The starting design was an antibody Fv modelled against an HMA domain-containing protein from Staphylococcus, lying across a helix and the neighbouring strands.

Target sequence: MNFSEIRISELNTEEQANSLQHRLEKMIGVDEVIVELNDQLVKISFETPTNLNSIEKEIYDDGYKVLG

Starting design: VH: EVQLVQSGAEVKKPGASVKVSCKASGYNVSTHWVHWVRQAPGQGLEWIGGIRTDVDKTKYRQKFQGRVTMTADTSTSTVYMELSSLRSEDTAVYYCARYLNFWKSGRTVYVIDVWGQGTLVTVSS VL: DVQVTQSPSSLSASVGDRVTITCRSSQSLYLSPGLYALSWYLHKPGKAPQLLIYENTNLYSGVPDRFSGSGSGTDFTLTISSLQPEDFATYYCMQNLPNSYTFGQGTKVEIK

Folding the sequences together gives this model.
Amino acid sequence: MNFSEIRISELNTEEQANSLQHRLEKMIGVDEVIVELNDQLVKISFETPTNLNSIEKEIYDDGYKVLG
Amino acid sequence: EVQLVQSGAEVKKPGASVKVSCKASGYNVSTHWVHWVRQAPGQGLEWIGGIRTDVDKTKYRQKFQGRVTMTADTSTSTVYMELSSLRSEDTAVYYCARYLNFWKSGRTVYVIDVWGQGTLVTVSS
Amino acid sequence: DVQVTQSPSSLSASVGDRVTITCRSSQSLYLSPGLYALSWYLHKPGKAPQLLIYENTNLYSGVPDRFSGSGSGTDFTLTISSLQPEDFATYYCMQNLPNSYTFGQGTKVEIK
């Protein structure tokens, strides 16, 4: 089980956070997703076949940017 | 209002299987994990696994992998846990419980908040 | 994986006493500043377990404020400030870091 914290931009509302959280929760291999709205942060536990690249792609596809 | 109501006590022989049901009311069962936890006589609580149907996922504690199956019928708001190849040490009270996912102070929170009443499963000769 | 160990295994106390129960984790339960993946439950024979405290310090709705949680990192404490007759029960801590969830072995509180 792997854990990552991913800082993102343009996440501004609770509705956006709920939608993103659910989108990531559907990925095969994702276990739990915690979104911290005030910190613009996604905390995620995952295992194969999901990896950090596939998570970041899903975040971009949902309309957000991954920060550094 | 939120309730989890479980099926009745069962007596089984070693090597058999048992299937325990857990019917949810007062909330949408598909949007939260339902976990299963057991307590053997004189022992503490032990997590078995869980199911979440809106994302089509199950997870099982490693020691139960291969013997436990969790399924759901969302049309009846019911989840099931089936344990096979029963042994005497599987004698326990089995609980279902809601793993609530909610917002608090701008963040996601997870917690087991509501439990079923428990189902005694006895495995004996 | 993550183990949690409670102490003591049992204790006897009188109504009105301050009671403390400790829970120690084999690894940090850190979630965020000031928040830990630790909950406390009350369990009476023949009844469903009841949630008292989540994330170490958050009191669940409807739980009396004589219950409180404290600690950090790997060491946590449940405190009952003034024990009441209805508090006779077994208490469990639980860790819920992702992947698997574990309970302490329980602390039986007996009222004298």

All structures and outcomes here came from computation, and none from an assay. Binder residues carry H: or L: for the heavy or light chain, target residues have no prefix, and numbering is sequential along each chain.

CDR-H3 paired its backbone with the target at Val35 and Leu37 and laid H:Trp103 between that stretch and the helix. CDR-H2 met the helix's far end and the acidic residues Glu25, Asp31 and Glu32. CDR-L3 also approached Asp31 and Glu32, while CDR-L1 reached Glu36 and Lys43.

## Round 1: H:Y99H/H:Y110W

In CDR-H3, H:Tyr99 had hydrogen-bonded to Glu32, while H:Tyr110 had bonded to Gln21, Glu25 and the Val33 backbone and rested on Ile34. With both mutations, the binder's predicted hold on the target loosened greatly. No reliable pose emerged, so contacts could not explain the loss or assign it to either mutation.

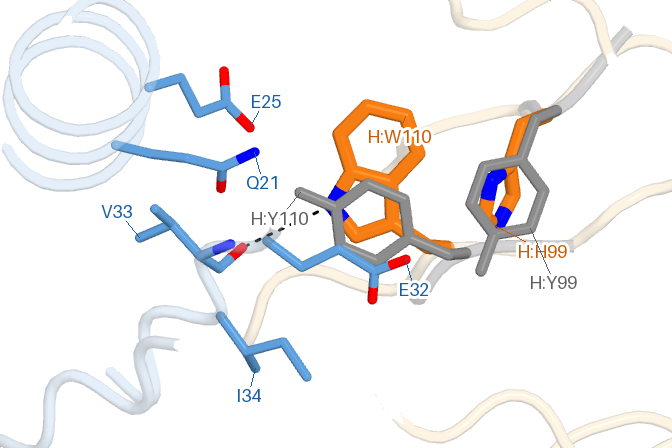
H:Y99H/H:Y110W with Gln21, Glu25, Glu32, Val33 and Ile34, showing old side chains in gray, new ones in orange and target residues in blue. Each close-up shows one of several predicted models, with close polar atoms joined by dashes; the discussion ignores those that don't recur across predictions.

## Round 2: H:K59L

H:Lys59 in CDR-H2 had formed salt bridges with Asp31 and Glu32. Computationally, the binder carrying H:K59L bound very unfavorably compared with the starting design. It could not be placed with confidence, but leucine presumably left those carboxylates without a charged partner.

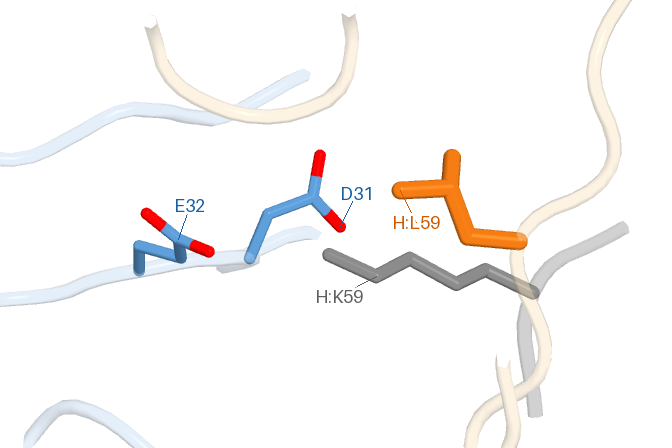
H:K59L beside Asp31 and Glu32.

## Round 3: H:V55I

H:Val55 in CDR-H2 had leaned against Glu25 and Lys26 on the helix. The predicted effect of H:V55I on binding was favorable, and the mutation was carried forward. Isoleucine kept those contacts and reached His22, although H:Lys59 lost its bridge to Glu32. The extra carbon probably covered more of the helix surface.

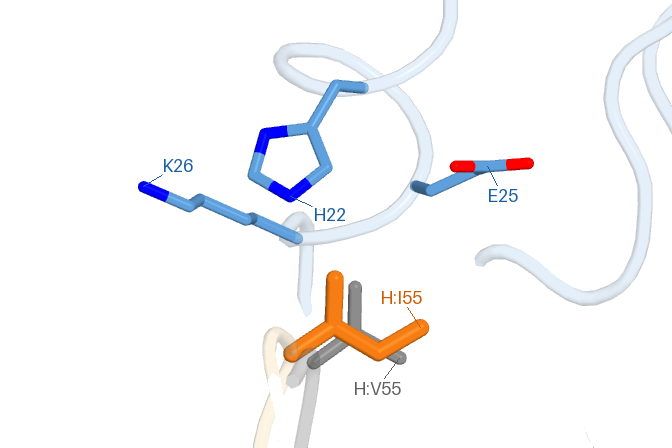
H:V55I with His22, Glu25 and Lys26.

## Round 4: H:G106S/L:N99L

H:Gly106 in CDR-H3 had paired backbones with Leu37. In CDR-L3, L:Asn99 had touched Met1 and bonded through its backbone to Asp31. With these mutations, the modelled hold loosened relative to the best design so far. Serine preserved the pairing, whereas leucine gave up the old contacts and only grazed Glu32. A hydrophobic group may have suited this acidic patch poorly, though neither mutation was tested alone.

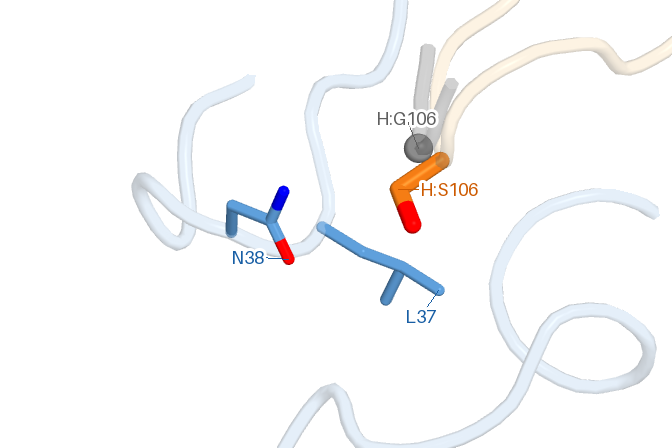
H:G106S near Leu37 and Asn38.

## Round 5: L:P98T

L:Pro98 in CDR-L3 had rested on Glu32 and Ser45. Computationally, the binder carrying L:P98T bound comparably to the best design so far, and it was not adopted. Threonine lay against Phe3 instead, and some contacts elsewhere lapsed, including the bond from L:Tyr101 to Glu32. The proline ring appeared dispensable.

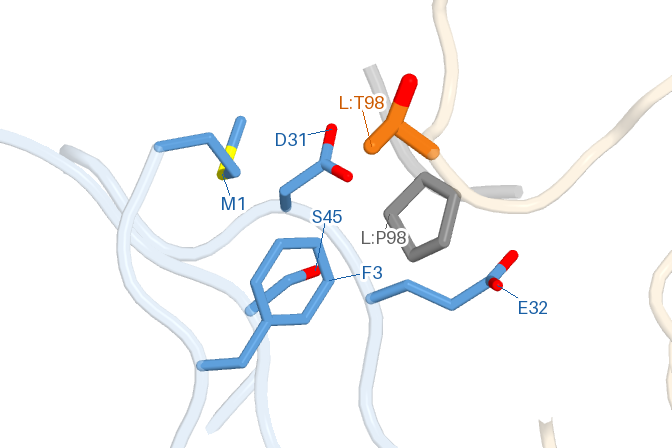
L:P98T with Met1, Phe3, Asp31, Glu32 and Ser45.

## Round 6: H:N101S/L:Y101G

H:Asn101 in CDR-H3 had hydrogen-bonded to Gln21, and L:Tyr101 in CDR-L3 to Glu32. The computed effect of the pair on binding was strongly detrimental. Serine still bonded to Gln21, but glycine made no lasting contact, and L:Asn99 left Met1. Removing the tyrosine seemed the likelier cause, since it deprived Glu32 of a partner and may have slackened the loop, but this was not isolated.

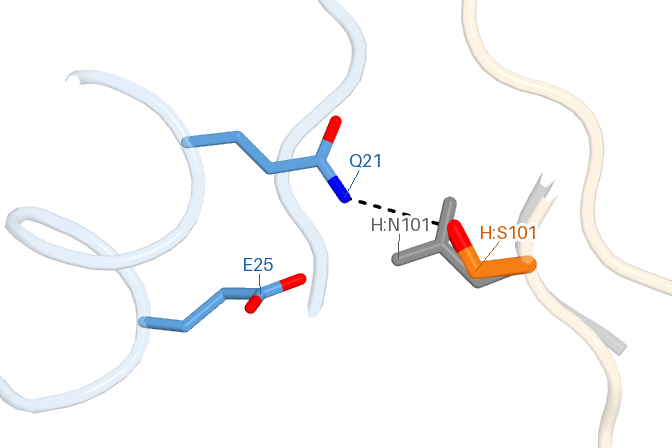
H:N101S beside Gln21 and Glu25.

## Round 7: L:N99G/L:Y101K

L:Asn99 had contacted Met1 and Asp31, and L:Tyr101 had hydrogen-bonded to Glu32. With these CDR-L3 mutations, the predicted hold tightened, and both were carried forward alongside H:V55I. Glycine retained the backbone bond to Asp31, lysine formed a salt bridge with Glu32, and H:Tyr99 settled against that same glutamate. A positive charge plausibly suited the acidic strand better than a hydroxyl, though glycine's flexibility may also have helped.

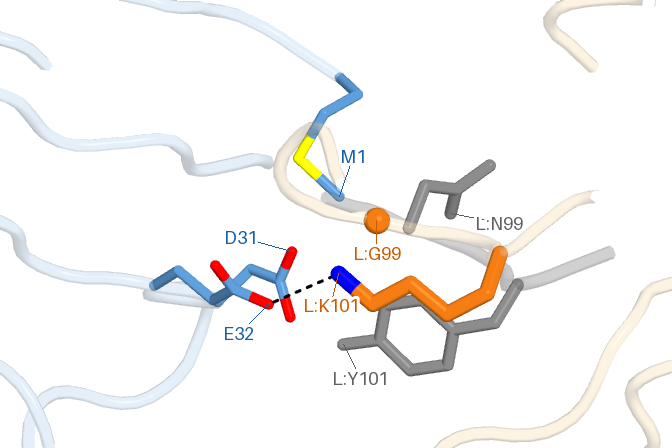
L:N99G/L:Y101K with Met1, Asp31 and Glu32.

## Round 8: H:K57W/H:N101Y

H:Lys57 in CDR-H2 had bonded to the backbone of Glu25, Met27 and Val30, while H:Asn101 by now only brushed Gln21 and Glu25. Computationally, the binder carrying both aromatics bound unfavorably compared with the best design so far. Tryptophan lay on Gly29 and Glu47, and tyrosine on His22. H:Asp54 lost its bond to His22, and H:Ile55 came away from Glu25 and Lys26. The new packing probably could not replace an amine suited to the carbonyls at the helix end, although tyrosine may have shared the blame.

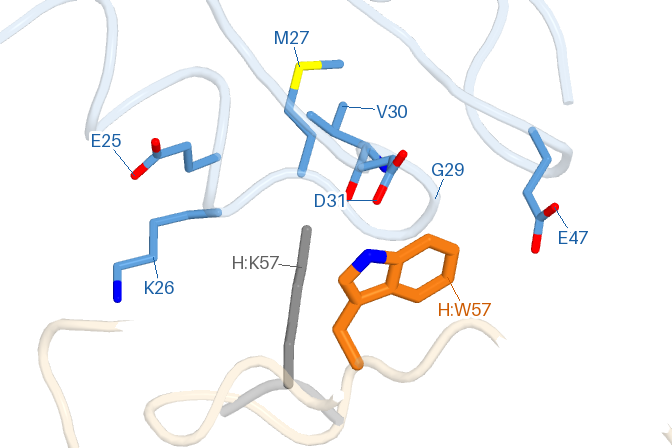
H:K57W with Glu25, Lys26, Met27, Gly29, Val30, Asp31 and Glu47.

## Round 9: H:T108M

H:Thr108 in CDR-H3 had bonded to Gln21, touched Ile34 and held the Val35 backbone through both its own backbone and its hydroxyl. The predicted effect of H:T108M on binding was severely detrimental. Methionine made only glancing contacts, while H:Trp103 lost Val35 and H:Arg107 lost Glu36. A longer side chain with no hydroxyl likely disturbed the pairing of loop and strand.

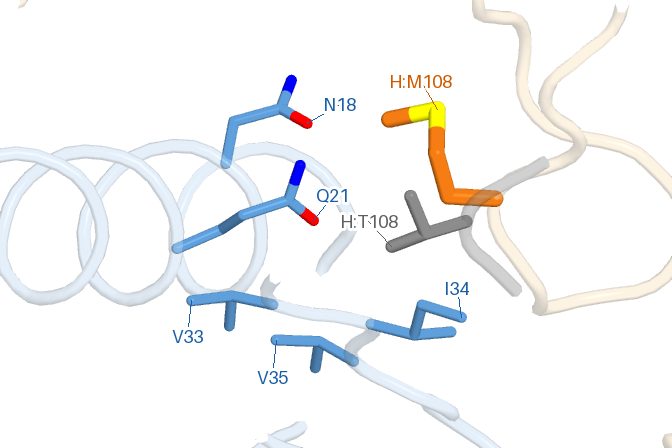
H:T108M among Asn18, Gln21, Val33, Ile34 and Val35.

## Round 10: H:K57V/L:L31K

H:Lys57 had engaged the backbone around the helix end, and L:Leu31 in CDR-L1 had bonded through its backbone to Lys43. With these mutations, the modelled hold loosened. L:Lys31 kept that bond, but H:Val57 had no stable partner, and bonds from H:Asp54 to His22 and H:Thr108 to Gln21 disappeared. As in round 8, losing the long lysine was a plausible cause, though it was never replaced alone.

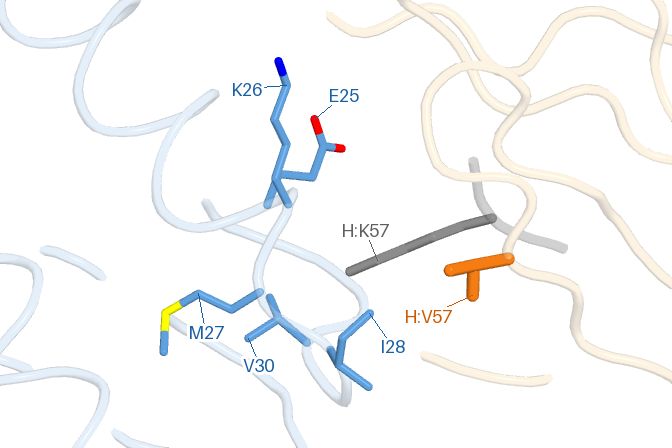
H:K57V with Glu25, Lys26, Met27, Ile28 and Val30.

## Round 11: H:K59Q

In the best design so far, H:Lys59 again bridged both Asp31 and Glu32. Computationally, the binder carrying H:K59Q bound less favorably than that design. Glutamine offered only a hydrogen bond to Asp31. Together with leucine's larger loss in round 2, this suggested that polarity could partly stand in for positive charge here.

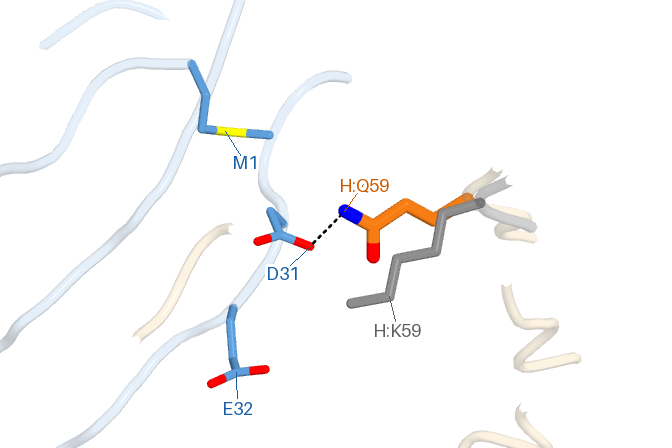
H:K59Q near Met1, Asp31 and Glu32.

## Round 12: H:R52H/L:G99N

H:Arg52 in CDR-H2 had formed a salt bridge with Glu25, and L:Gly99 a backbone bond with Asp31. The computed effect of the pair on binding was highly detrimental. Histidine scarcely reached Glu25, and the restored asparagine touched Met1 without bonding to Asp31. Other hydrogen bonds to Gln21, His22 and Glu25 also vanished. Because earlier designs had accommodated this asparagine, the shorter, mostly neutral histidine was the stronger suspect.

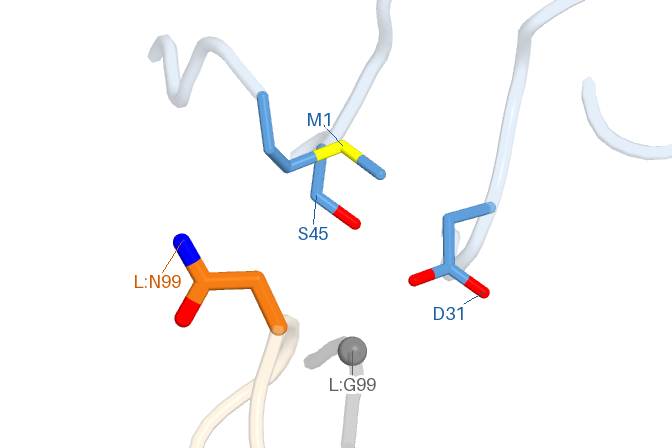
L:G99N with Met1, Asp31 and Ser45.

## Round 13: H:N101G/L:P98R

H:Asn101 had only skimmed Gln21 and Glu25, while L:Pro98 had lain against Glu32 and Ser45. With these mutations, the predicted hold was essentially unchanged, and neither was kept. Glycine had no persistent contact, and arginine touched Phe3 and bonded through its backbone to Ser45. L:Gly99 switched its bond from Asp31 to Glu32, and L:Lys101 lost its salt bridge. Gains and losses may have cancelled.

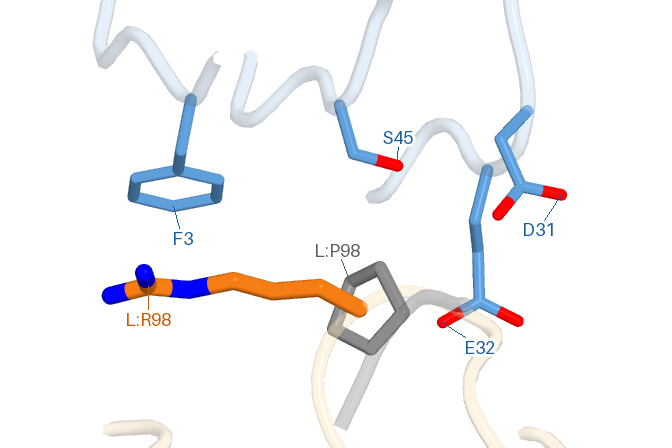
L:P98R with Phe3, Asp31, Glu32 and Ser45.

## Round 14: L:K101L

L:Lys101 had paired its charge with Glu32. Computationally, the binder carrying L:K101L bound unfavorably compared with the best design so far. Leucine found no lasting contact, H:Tyr99 stopped resting on Glu32, and L:Pro98 left Ser45. The likely cost was losing the salt bridge without the compensating contacts of round 13.

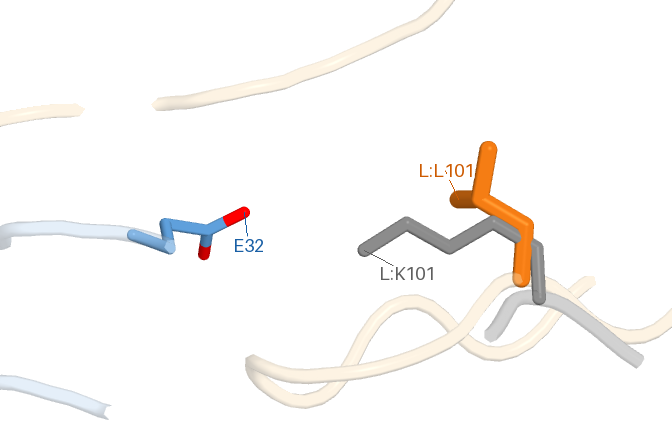
L:K101L beside Glu32.

## Round 15: L:L35F/L:K101L

L:Leu35 in CDR-L1 had made no regular contact with the target, whereas L:Lys101 had bridged to Glu32. The predicted effect of mutating both was detrimental. Neither new side chain engaged the target steadily, although L:Pro98 picked up Phe3. The result resembled round 14, suggesting that phenylalanine did little to offset the missing lysine.

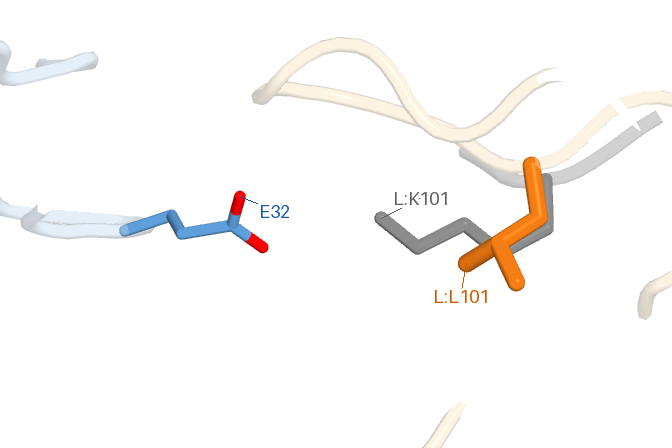
L:K101L with the target's Glu32.

## Round 16: H:W103K

H:Trp103 in CDR-H3 had nestled among Glu14, Ala17, Asn18, Val35 and Leu37, hydrogen-bonding to Asn18. With H:W103K, the modelled hold loosened sharply. Lysine retained only Glu14 and added a bond to Gln21. A thin, charged chain apparently could not cover this partly hydrophobic surface as the broad indole had.

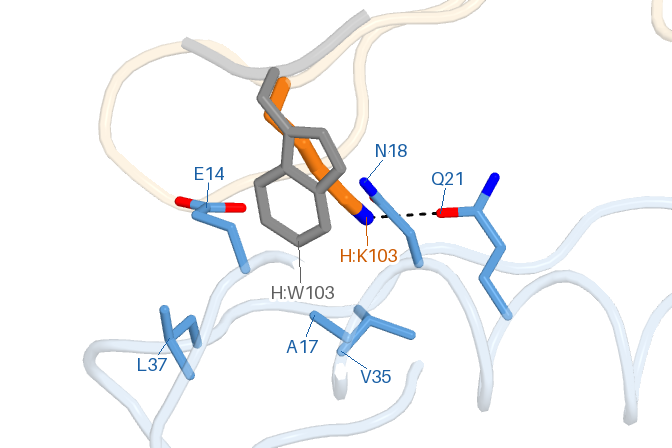
H:W103K among Glu14, Ala17, Asn18, Gln21, Val35 and Leu37.

## Round 17: H:W103Q/L:P98E

H:Trp103 had spanned the surface between helix and strand, and L:Pro98 had touched Glu32 and Ser45. Computationally, the binder carrying this pair bound less favorably than the best design so far. Glutamine merely grazed the tryptophan's site, glutamate lay against Phe3, and H:Ser105 gained a backbone bond to Asn38. Lost aromatic packing was the likelier explanation, given round 16, although the glutamate's share was unknown.

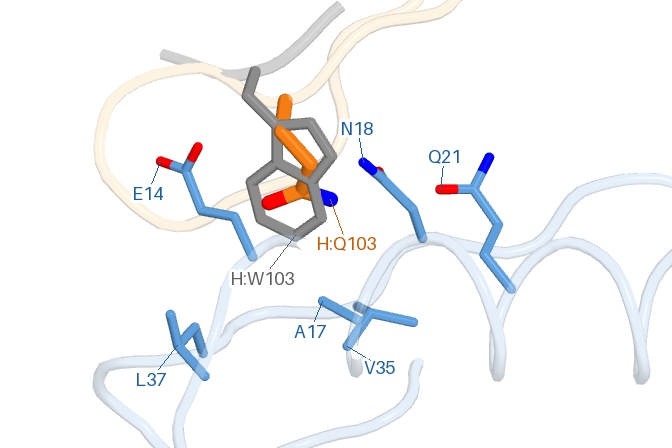
H:W103Q with Glu14, Ala17, Asn18, Gln21, Val35 and Leu37.

## Round 18: H:Y110K/L:P98T

H:Tyr110 had bonded to Gln21, Glu25 and the Val33 backbone while resting on Val33 and Ile34, and L:Pro98 had contacted Glu32 and Ser45. The predicted effect of the pair on binding was favorable, and both were kept. Lysine preserved the Val33 bond and formed salt bridges with Glu25 and Glu32. L:Thr98 and L:Leu97 met Phe3, while H:Thr108 lost its bond to Gln21. Since L:P98T alone had been neutral in an earlier background, the gain probably came from placing a positive charge between the glutamates.

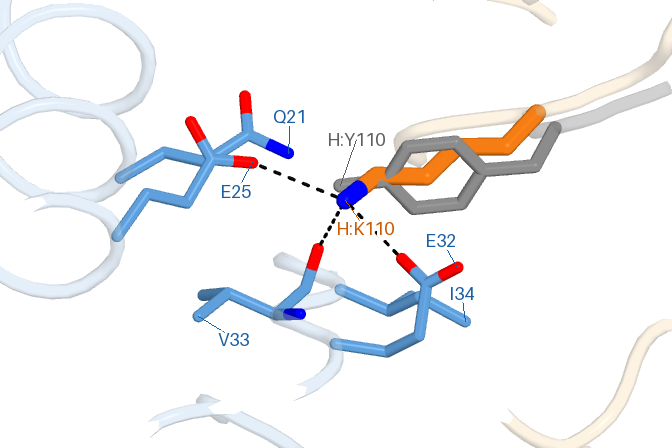
H:Y110K with Gln21, Glu25, Glu32, Val33 and Ile34.

## The resulting design and what the predictions favored

The best design overall came from round 18 and carried H:V55I/H:Y110K/L:P98T/L:N99G/L:Y101K. It was predicted to bind far better than the start, with a confidently modelled interface.

Final design: VH: EVQLVQSGAEVKKPGASVKVSCKASGYNVSTHWVHWVRQAPGQGLEWIGGIRTDIDKTKYRQKFQGRVTMTADTSTSTVYMELSSLRSEDTAVYYCARYLNFWKSGRTVKVIDVWGQGTLVTVSS VL: DVQVTQSPSSLSASVGDRVTITCRSSQSLYLSPGLYALSWYLHKPGKAPQLLIYENTNLYSGVPDRFSGSGSGTDFTLTISSLQPEDFATYYCMQNLTGSKTFGQGTKVEIK

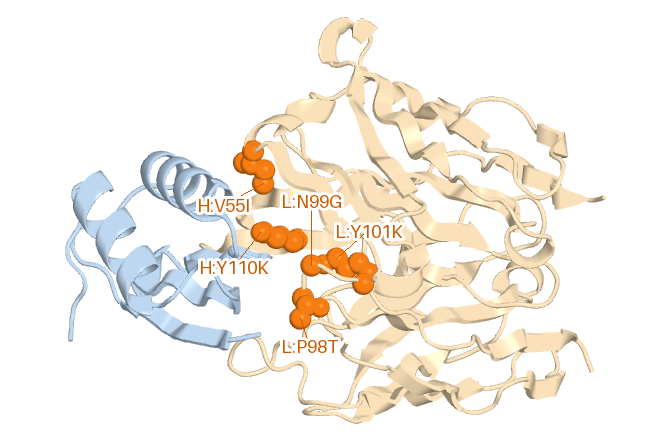
The whole final complex, with the target pale blue, the binder pale orange and side chains that differ from the start as orange spheres.

The predictions favored long, positively charged side chains around Glu25, Asp31 and Glu32, supplied by H:Arg52, H:Lys59, H:Lys110 and L:Lys101. Single mutations supported this at H:Lys59 and L:Lys101. The case for the others, and for H:Lys57 against the backbone at the helix end, rested on paired mutations.

Elsewhere, shape appeared to matter more. The favored residues were a broad aromatic at H:Trp103, a small hydroxyl-bearing side chain at H:Thr108 to support backbone pairing with Val35, and a branched hydrophobe slightly larger than valine at H:Ile55. Positions L:98 and H:101 looked the most tolerant, and glycine sufficed at L:99, where the backbone made the bond.

The predictions argued against neutralizing the basic residues that faced the acidic patch, putting a long hydrophobe at H:108, or trading the tryptophan's packing for additional positive charge.